# Nanobody design against a GST N-terminal domain-containing protein

The target is a GST N-terminal domain-containing protein from Pseudomonadota.

Target sequence: MFEPWSDDKKEFSSDSIKRTPEVQLEVDSATKSLALYYYQTCWFCGIVRATIERLNLNIELRDIHDNTGHLDRLVREGGSGVVPCLYIGNPGGTAEWLYESQDISNYLEERFGAKTLV

Starting nanobody, numbered sequentially: QVQLQQSGGGLVQAGGSLRLSCAASGRTSGYPIMGWFRQAPGKEREFVGGILWTLGITTYADSVRGRFTISRDDAKATVYLQMNSLKPEDTAVYYCATARRSSGPDGEDAVDIWGQGTQVTVSS

The two are predicted to dock like this:
């Protein structure tokens, strides 16, 4: 007997979001405090990057294979070298380290998805 | 425990289409990601595409983008790989895979469970 994967399921549109230039500028300002730790061939990271692309976000990419300083920071400050991980810088200098592709994608959709447009 | 049973595959001429199936059984709730890999003779296994099951988000390798599509049937706990515009270089053994978590920092394999593999042969 299998357990279905559909419990608590959401589905997001595959079409890229479009915004007015004014709203896009606000989004781009907000995403300056975000960064994604990843590496090129990571399929879990590919899920998050697909979300970023669909939401039309400009998020800094920190490749842990290209720059060992990224891996060092991820381990020391994030607590684990596992990817993907979204760095979330907050006002006041605090930071959040969000792991897991599902949680990251949900965060990005809730914060920047179409239903948050004015 | 999760088991993956693959079906589909076979011989097709270049330009043709095939659909592969991967049915999951057992306790799937802890395995939110399912994907497809392939291995051609004499080559390393490579990623083809994946789906985050709960959100329906898909991603694809550049070599198959626009030609392959991943879909799911929740009632059957099954993922499909629709392969269109097939080329001889798509010839490989195709594996479905599932995983519970993110990848390790050294490029460690994140796959927890593999399907048995299905041969796809594309003739010119």
């Amino acid at each position: 007997m299998f357990e279905p994967w559909s419990d608590d399921k959401k589905e997001f549109s595959s079409d890229s979001i479009k915004r007015t230039p004014e709203v896009q500028l606000e989004v781009d300002s907000a995403t300056k405090s975000l960064a994604l730790y990843y590496y090129q061939t990571c399929w879990f990271c590919g899920i998050v990057r697909a979300t970023i692309e669909r939401l039309n976000l400009n998020i800094e990419l920190r490749d842990i294979h290209d720059n060992t300083g990224h891996l060092d920071r991820l381990v020391r400050e994030g607590g684990s070298g596992v990817v993907p991980c979204l760095y979330i810088g907050n006002p006041g200098g605090t930071a959040e380290w969000l792991y897991e592709s599902q949680d990251i994608s949900n965060y990005l959709e809730e914060r920047f998805g179409a239903k948050t447009l004015v | 425990q999760v088991q993956l049973q693959q079906s589909g595959g076979g011989l097709v001429q270049a330009g043709g289409s095939l659909r592969l199936s991967c049915a999951a059984s057992g306790r799937t709730s802890g395995y939110p990601i399912m994907g497809w890999f392939r291995q051609a003779p004499g080559k390393e296994r490579e990623f083809v595409g994946g789906i985050l099951w709960t959100l329906g988000i898909t991603t694809y390798a550049d070599s198959v983008r626009g030609r392959f599509t991943i879909s799911r049937d929740d009632a059957k706990a099954t993922v499909y790989l629709q392969m269109n515009s097939l080329k001889p270089e798509d010839t490989a053994v195709y594996y479905c895979a599932t995983a519970r978590r993110s990848s390790g920092p050294d490029g460690e394999d994140a796959v927890d469970i593999w399907g048995q593999g299905t041969q796809v042969t594309v003739s010119s």

All structures and binding outcomes here are computed predictions, with no experimental measurement behind them.

## 1. I33L, R101D, D106Y

Together, I33L in CDR1 and R101D and D106Y in CDR3 are predicted to strengthen binding. The binder's Arg101 only grazes the target, whereas Asp101 hydrogen-bonds to the target's Ser101 and the backbone of Gln102. These bonds plausibly outweigh the nearby negative charge of target Glu100. Leu33 keeps the packing on target Trp43 and Phe44 and adds Ile47, while Tyr106 stays peripheral. No substitution can be credited alone, and all three carry forward.

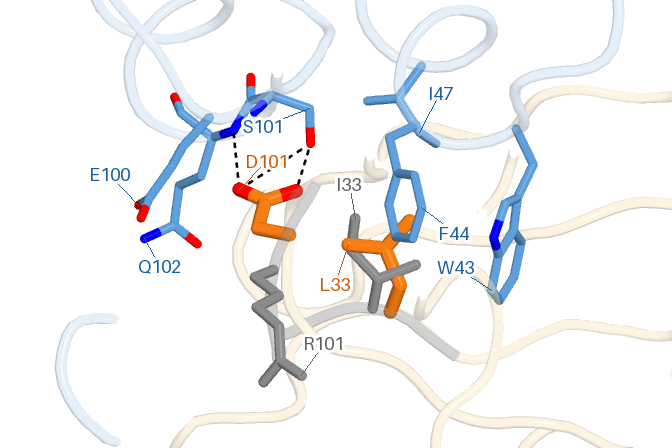
R101D and I33L by target Trp43, Phe44, Ile47 and Glu100 to Gln102, with old side chains gray, new ones orange and target residues blue. Here and below, any dashes link polar atoms that lie close in one sampled model; the text counts only contacts that most of the models share.

## 2. D101Y, A110T

This CDR3 pair is predicted to weaken binding greatly. Tyr101 rests on the target's Gln102 but makes none of the aspartate's hydrogen bonds, and Thr110 loses the backbone bond from Ala110 to target Trp43. Relieving the charge repulsion apparently cannot repay these losses. Candidate 1 remains the best design so far.

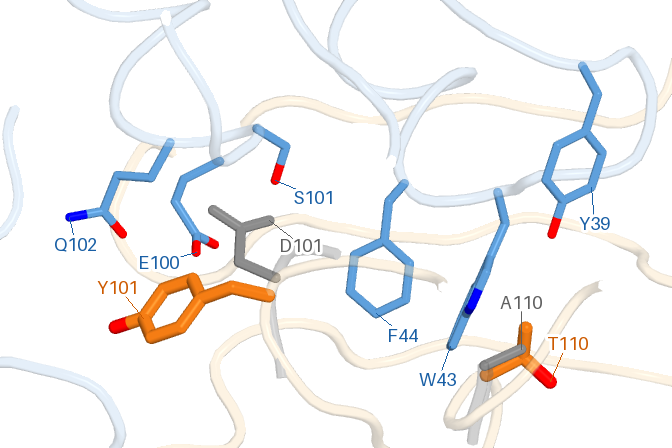
D101Y and A110T near target Trp43, Phe44, Ser101 and Gln102.

## 3. W53L, L55Y

In CDR2, W53L with L55Y is predicted to be advantageous. Leu53 retains the tryptophan's contact with target Trp5 and adds Pro4. Tyr55 packs on the same target residues as the leucine (Lys10, Phe12, Gln102 and Asn106), and its backbone bonds to that of Phe12. The binder's Pro32 and Thr54 also gain target Phe2, and Ile57 gains Phe12, suggesting a closer fit to the target's N-terminal loop. Both substitutions are kept.

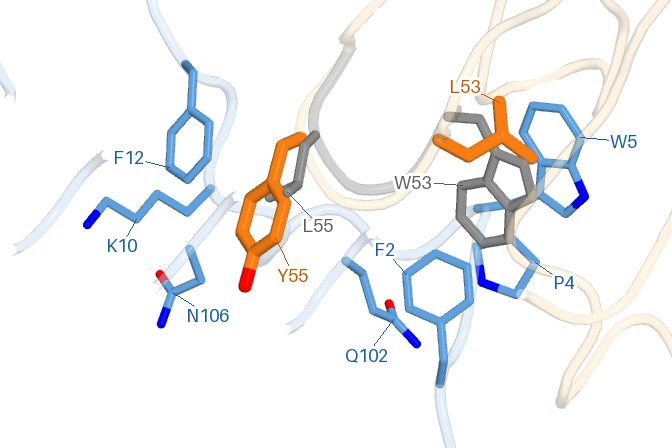
L55Y and W53L with target Pro4, Trp5, Phe12, Gln102 and Asn106.

## 4. G50K, Y55P

A large loss of binding is predicted for G50K and Y55P, both in CDR2. The candidate has no reliable pose, so explanations rest on the earlier structure. Proline lacks both the tyrosine ring and a backbone NH, which could undo the pairing with target Phe12. Lysine brings bulk and charge close to the target's hydrophobic Trp43 and Ile47. Candidate 3 stays ahead.

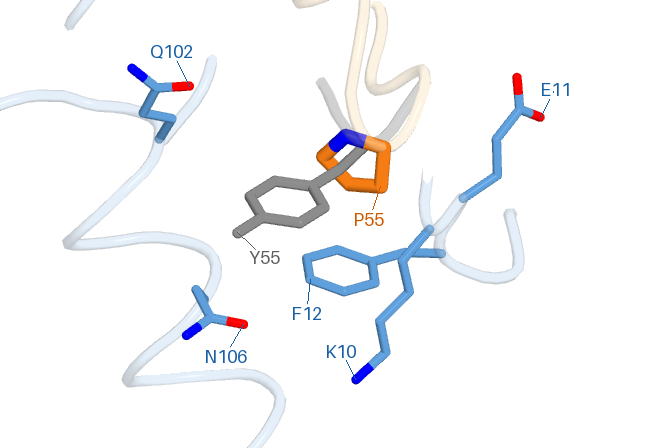
Y55P laid onto the earlier pose, near target Lys10, Phe12, Gln102 and Asn106.

## 5. T58K, P105S, V111A

Combining T58K in CDR2 with P105S and V111A in CDR3 is predicted to strengthen binding. The binder's Pro105 touches target His65, Leu71 and Gly81. Its replacement, Ser105, instead bonds through its backbone to target Tyr39, as does the binder's Gly107. Removing proline may let the loop settle differently. Lys58 and Ala111 make little or no contact, and some packing on target Trp5, Trp43 and Ile47 is lost, so the contacts only partly explain the gain. This becomes the best design so far.

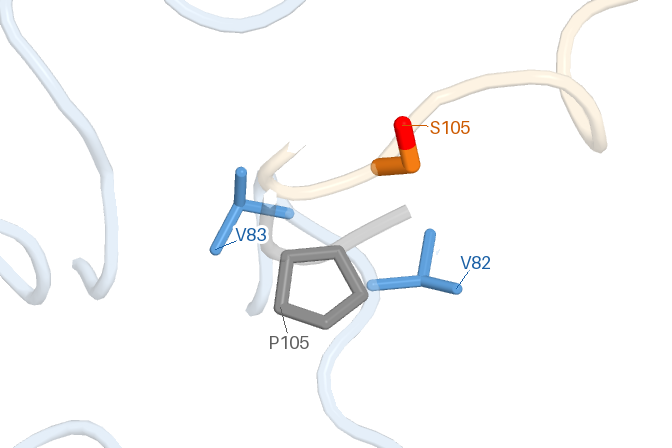
P105S near target Val82 and Val83, with the old binder laid onto the new pose.

## 6. Y55S, D101P, G104P

These substitutions are predicted to be severely damaging, and no dependable pose emerges. Ser55 is probably too small to cover target Phe12 and Asn106. In CDR3, Pro101 removes the carboxylate that faces target Ser101, while Pro104 restricts a flexible glycine position near target Val82 and Val83. None is kept.

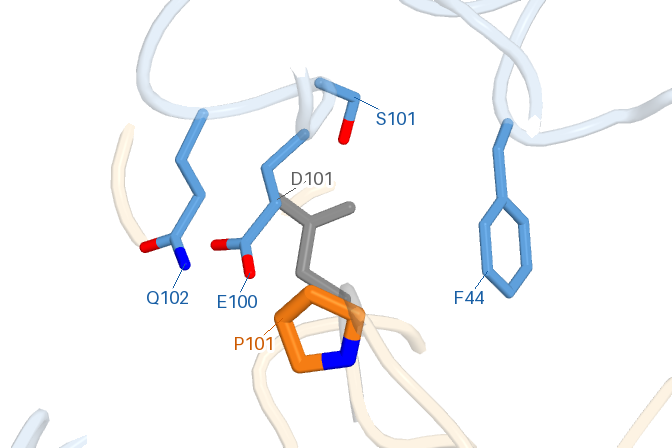
D101P laid onto the earlier pose, beside target Phe44, Glu100, Ser101 and Gln102.

## 7. S29T, Y55L, G56F

Binding is predicted to weaken with S29T in CDR1 and Y55L and G56F in CDR2. Thr29 trades packing on target Met1 for a hydrogen bond to Glu3, and Phe56 adds packing on target Lys9 and Glu11. However, the backbone bond from position 55 to target Phe12 disappears, and the binder's Pro32 and Thr54 lose target Phe2. Leu55 makes that bond in the starting design, so the neighbouring phenylalanine may share the blame. Candidate 5 stands.

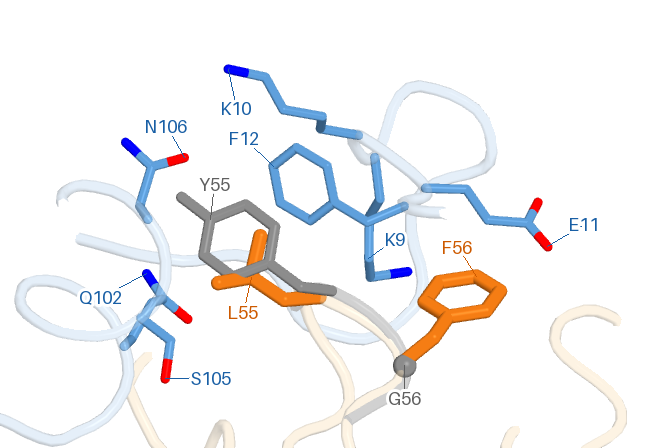
Y55L and G56F with target Lys9 to Phe12, Gln102 and Asn106.

## 8. L52N, D101A, A110S

This set is predicted to weaken binding sharply and yields no trustworthy pose. Asn52 puts a polar amide where CDR2's leucine packs on target Ile47 and Gln102, and Ala101 has no side-chain group to bond with target Ser101. Either could matter, and the role of Ser110, near target Trp43, is unresolved. The set is dropped.

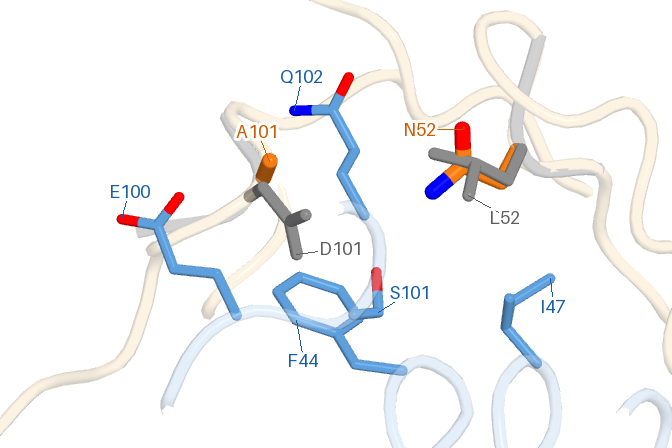
D101A and L52N laid onto the earlier pose, near target Ile47, Ser101 and Gln102.

## 9. G50I, I57L, Y106N

The three are predicted to be highly damaging, with the binder's placement left uncertain. Ile50 may crowd target Trp43 and Ile47, and Leu57 reshapes a side chain that bridges target Phe12 and Ile47. The binder's Tyr106 only brushes the surface around target Tyr39 and Ile64, so its contacts give little reason for so large a loss. Candidate 5 is retained.

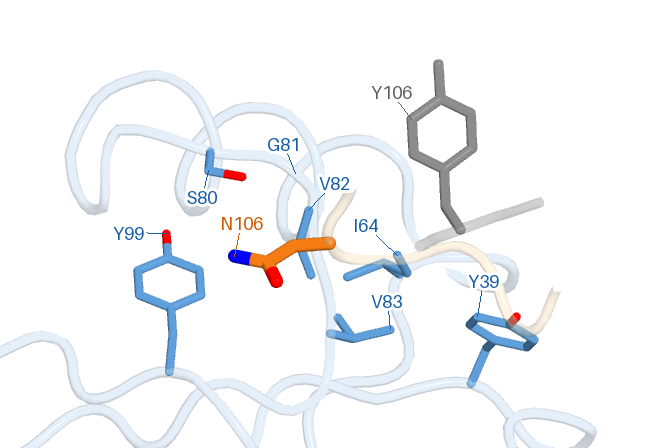
Y106N laid onto the earlier pose, near target Tyr39, Ile64 and Gly81.

## 10. Y55R, D101A, A110S

Much weaker binding is predicted for this candidate. Arg55 contacts target Glu109 and gives up the tyrosine's hold on Phe12, Gln102 and Asn106. Ala101 loses the aspartate's hydrogen bonds, while Ser110 preserves the backbone bond to target Trp43. Framework contacts with target Pro4 and Lys9 also slip. Positions 55 and 101 are the likelier causes, and nothing carries forward.

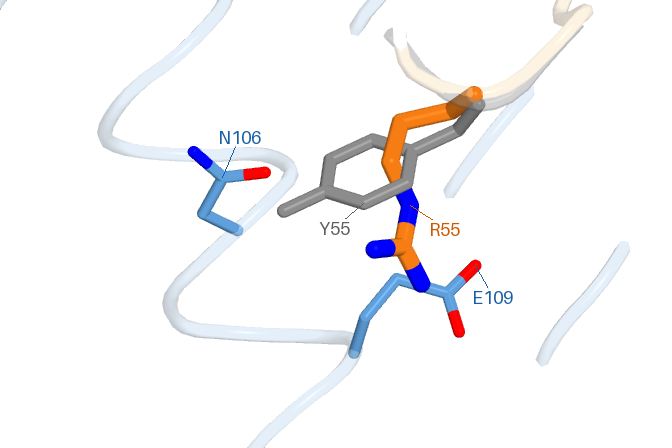
Y55R near target Asn106 and Glu109, with the old binder laid onto the new pose.

## 11. M34I, L53P, Y55N

This combination is predicted to be very damaging and cannot be placed with confidence. Pro53 may distort CDR2 where leucine covers target Phe2, Pro4 and Trp5, and Asn55 offers target Phe12 little hydrophobic surface. Met34 in CDR1 has only marginal target contact, leaving its part unclear. The best design so far is unchanged.

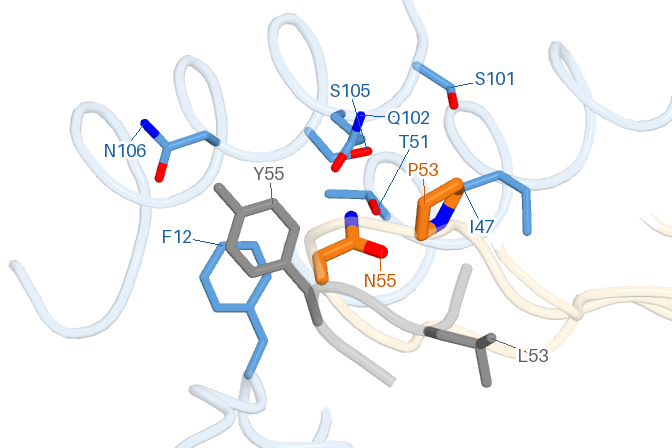
Y55N and L53P laid onto the earlier pose, with target Phe12, Gln102 and Asn106.

## 12. G30L, I51F, T54M

Together these are predicted to weaken binding substantially, leaving no credible pose. Gly30 in CDR1 pairs with the backbone of target Phe2, perhaps in a geometry that leucine disfavors. In CDR2, Met54 lacks the hydroxyl available to bond with target Gln102, and Phe51 enlarges a residue that scarcely meets the target. All are discarded.

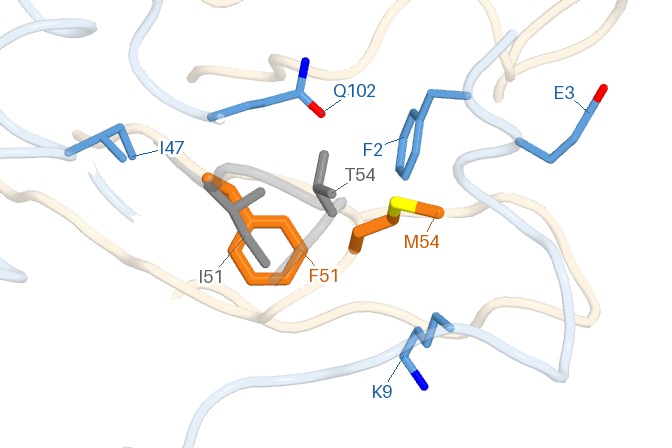
T54M and I51F laid onto the earlier pose, near target Phe2, Ile47 and Gln102.

## 13. Y31F, G50R, S105Y

A steep drop in binding is predicted here, without a convincing pose. Arg50, like lysine and isoleucine before it, may not fit beside target Trp43 and Ile47. The binder's Tyr105 adds bulk where the CDR3 backbone meets target Tyr39, whereas Phe31 only removes a hydroxyl at the edge of the interface. Candidate 5 is kept.

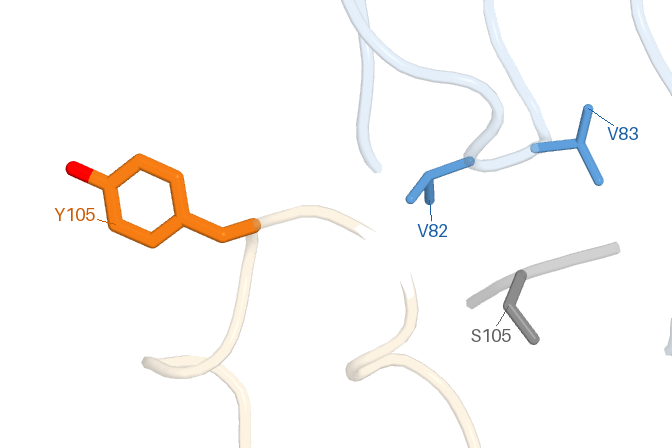
S105Y laid onto the earlier pose, near target Val82 and Val83.

## 14. S29A, Y31W, S105G

These substitutions are predicted to be tolerated, with essentially no change in binding. Ala29 still packs on target Met1, and Trp31 remains peripheral, near target Phe2 and Pro4. Gly105 keeps the backbone bond to target Tyr39, suggesting that the serine hydroxyl is dispensable. With no clear gain, they are not adopted.

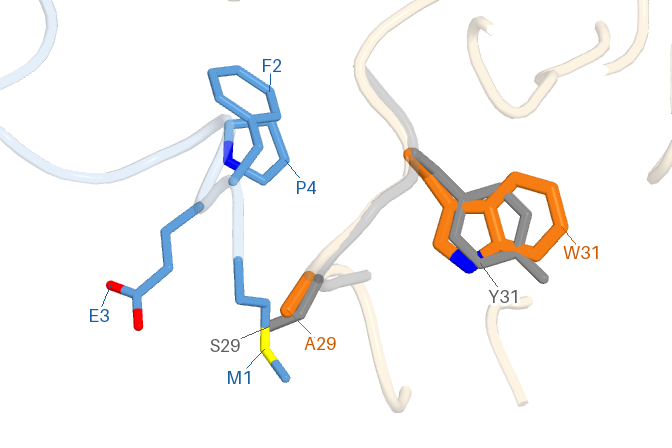
S29A and Y31W beside target Met1, Phe2, Glu3 and Pro4.

## 15. L33F, L53I, S103T

Though chemically conservative, this set is predicted to be strongly damaging. Phe33 adds contact with target Ile47, but Ile53 loses target Phe2, and Thr103 in CDR3 makes only glancing contact. Elsewhere, the binder's Ala24, Pro32 and Thr54 lose packing on target Trp5, Phe2 and Gln102, respectively. Altered side-chain shapes may shift the loops, although the contacts do not fully explain the size of the loss. The set is not kept.

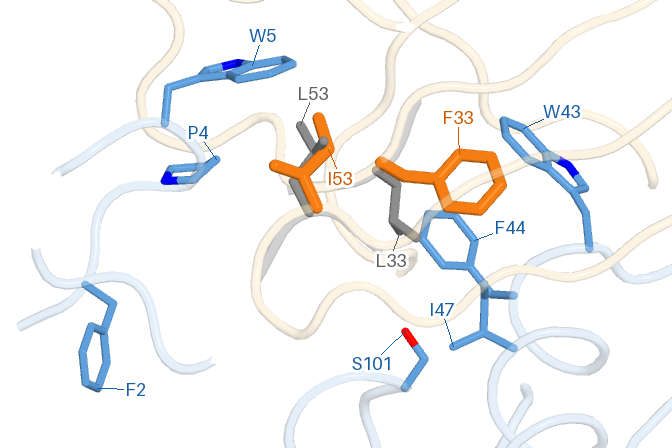
L33F and L53I with target Phe2, Pro4, Trp5, Trp43, Phe44 and Ile47.

## The resulting design

Candidate 5 is the best overall, carrying I33L, W53L, L55Y, T58K, R101D, P105S, D106Y and V111A. It is predicted to bind far more strongly than the starting nanobody, with a confidently modelled interface.

Final sequence: QVQLQQSGGGLVQAGGSLRLSCAASGRTSGYPLMGWFRQAPGKEREFVGGILLTYGIKTYADSVRGRFTISRDDAKATVYLQMNSLKPEDTAVYYCATARDSSGSYGEDAADIWGQGTQVTVSS

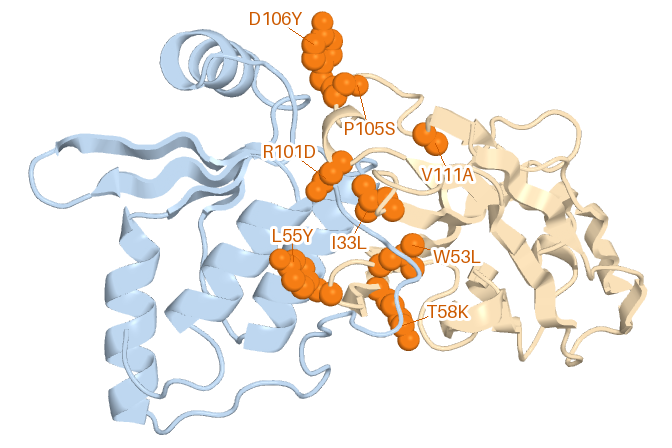
The final complex, with the target pale blue, the binder pale orange and side chains that differ from the start as orange spheres.

## What this target wants from a binder

The predictions favor hydrophobic cover for the target's Trp43, Phe44 and Ile47, supplied by the binder's Leu33, Phe37, Phe47, Leu52 and Ile57. They also favor a close hold on the target's N-terminal loop: Leu53 against Phe2, Pro4 and Trp5, Gly30 paired with Phe2, and Tyr55 against Phe12. Framework Arg72 and Asp74 add salt bridges to target Glu11 and Lys9.

At target Ser101 and Gln102, the modelled preference is for short hydrogen-bonding side chains, namely Asp101 and Thr54. The CDR3 backbone bonds to target Tyr39 and Trp43, with serine or glycine acceptable at binder position 105.

Because every candidate changes several residues, single-position preferences remain inferences. The predictions argue against enlarging the binder's Gly50, replacing Asp101, or putting proline or a small polar or charged residue at position 55. They also disfavor gaining local contacts at the expense of the hold on target Phe2 and Phe12.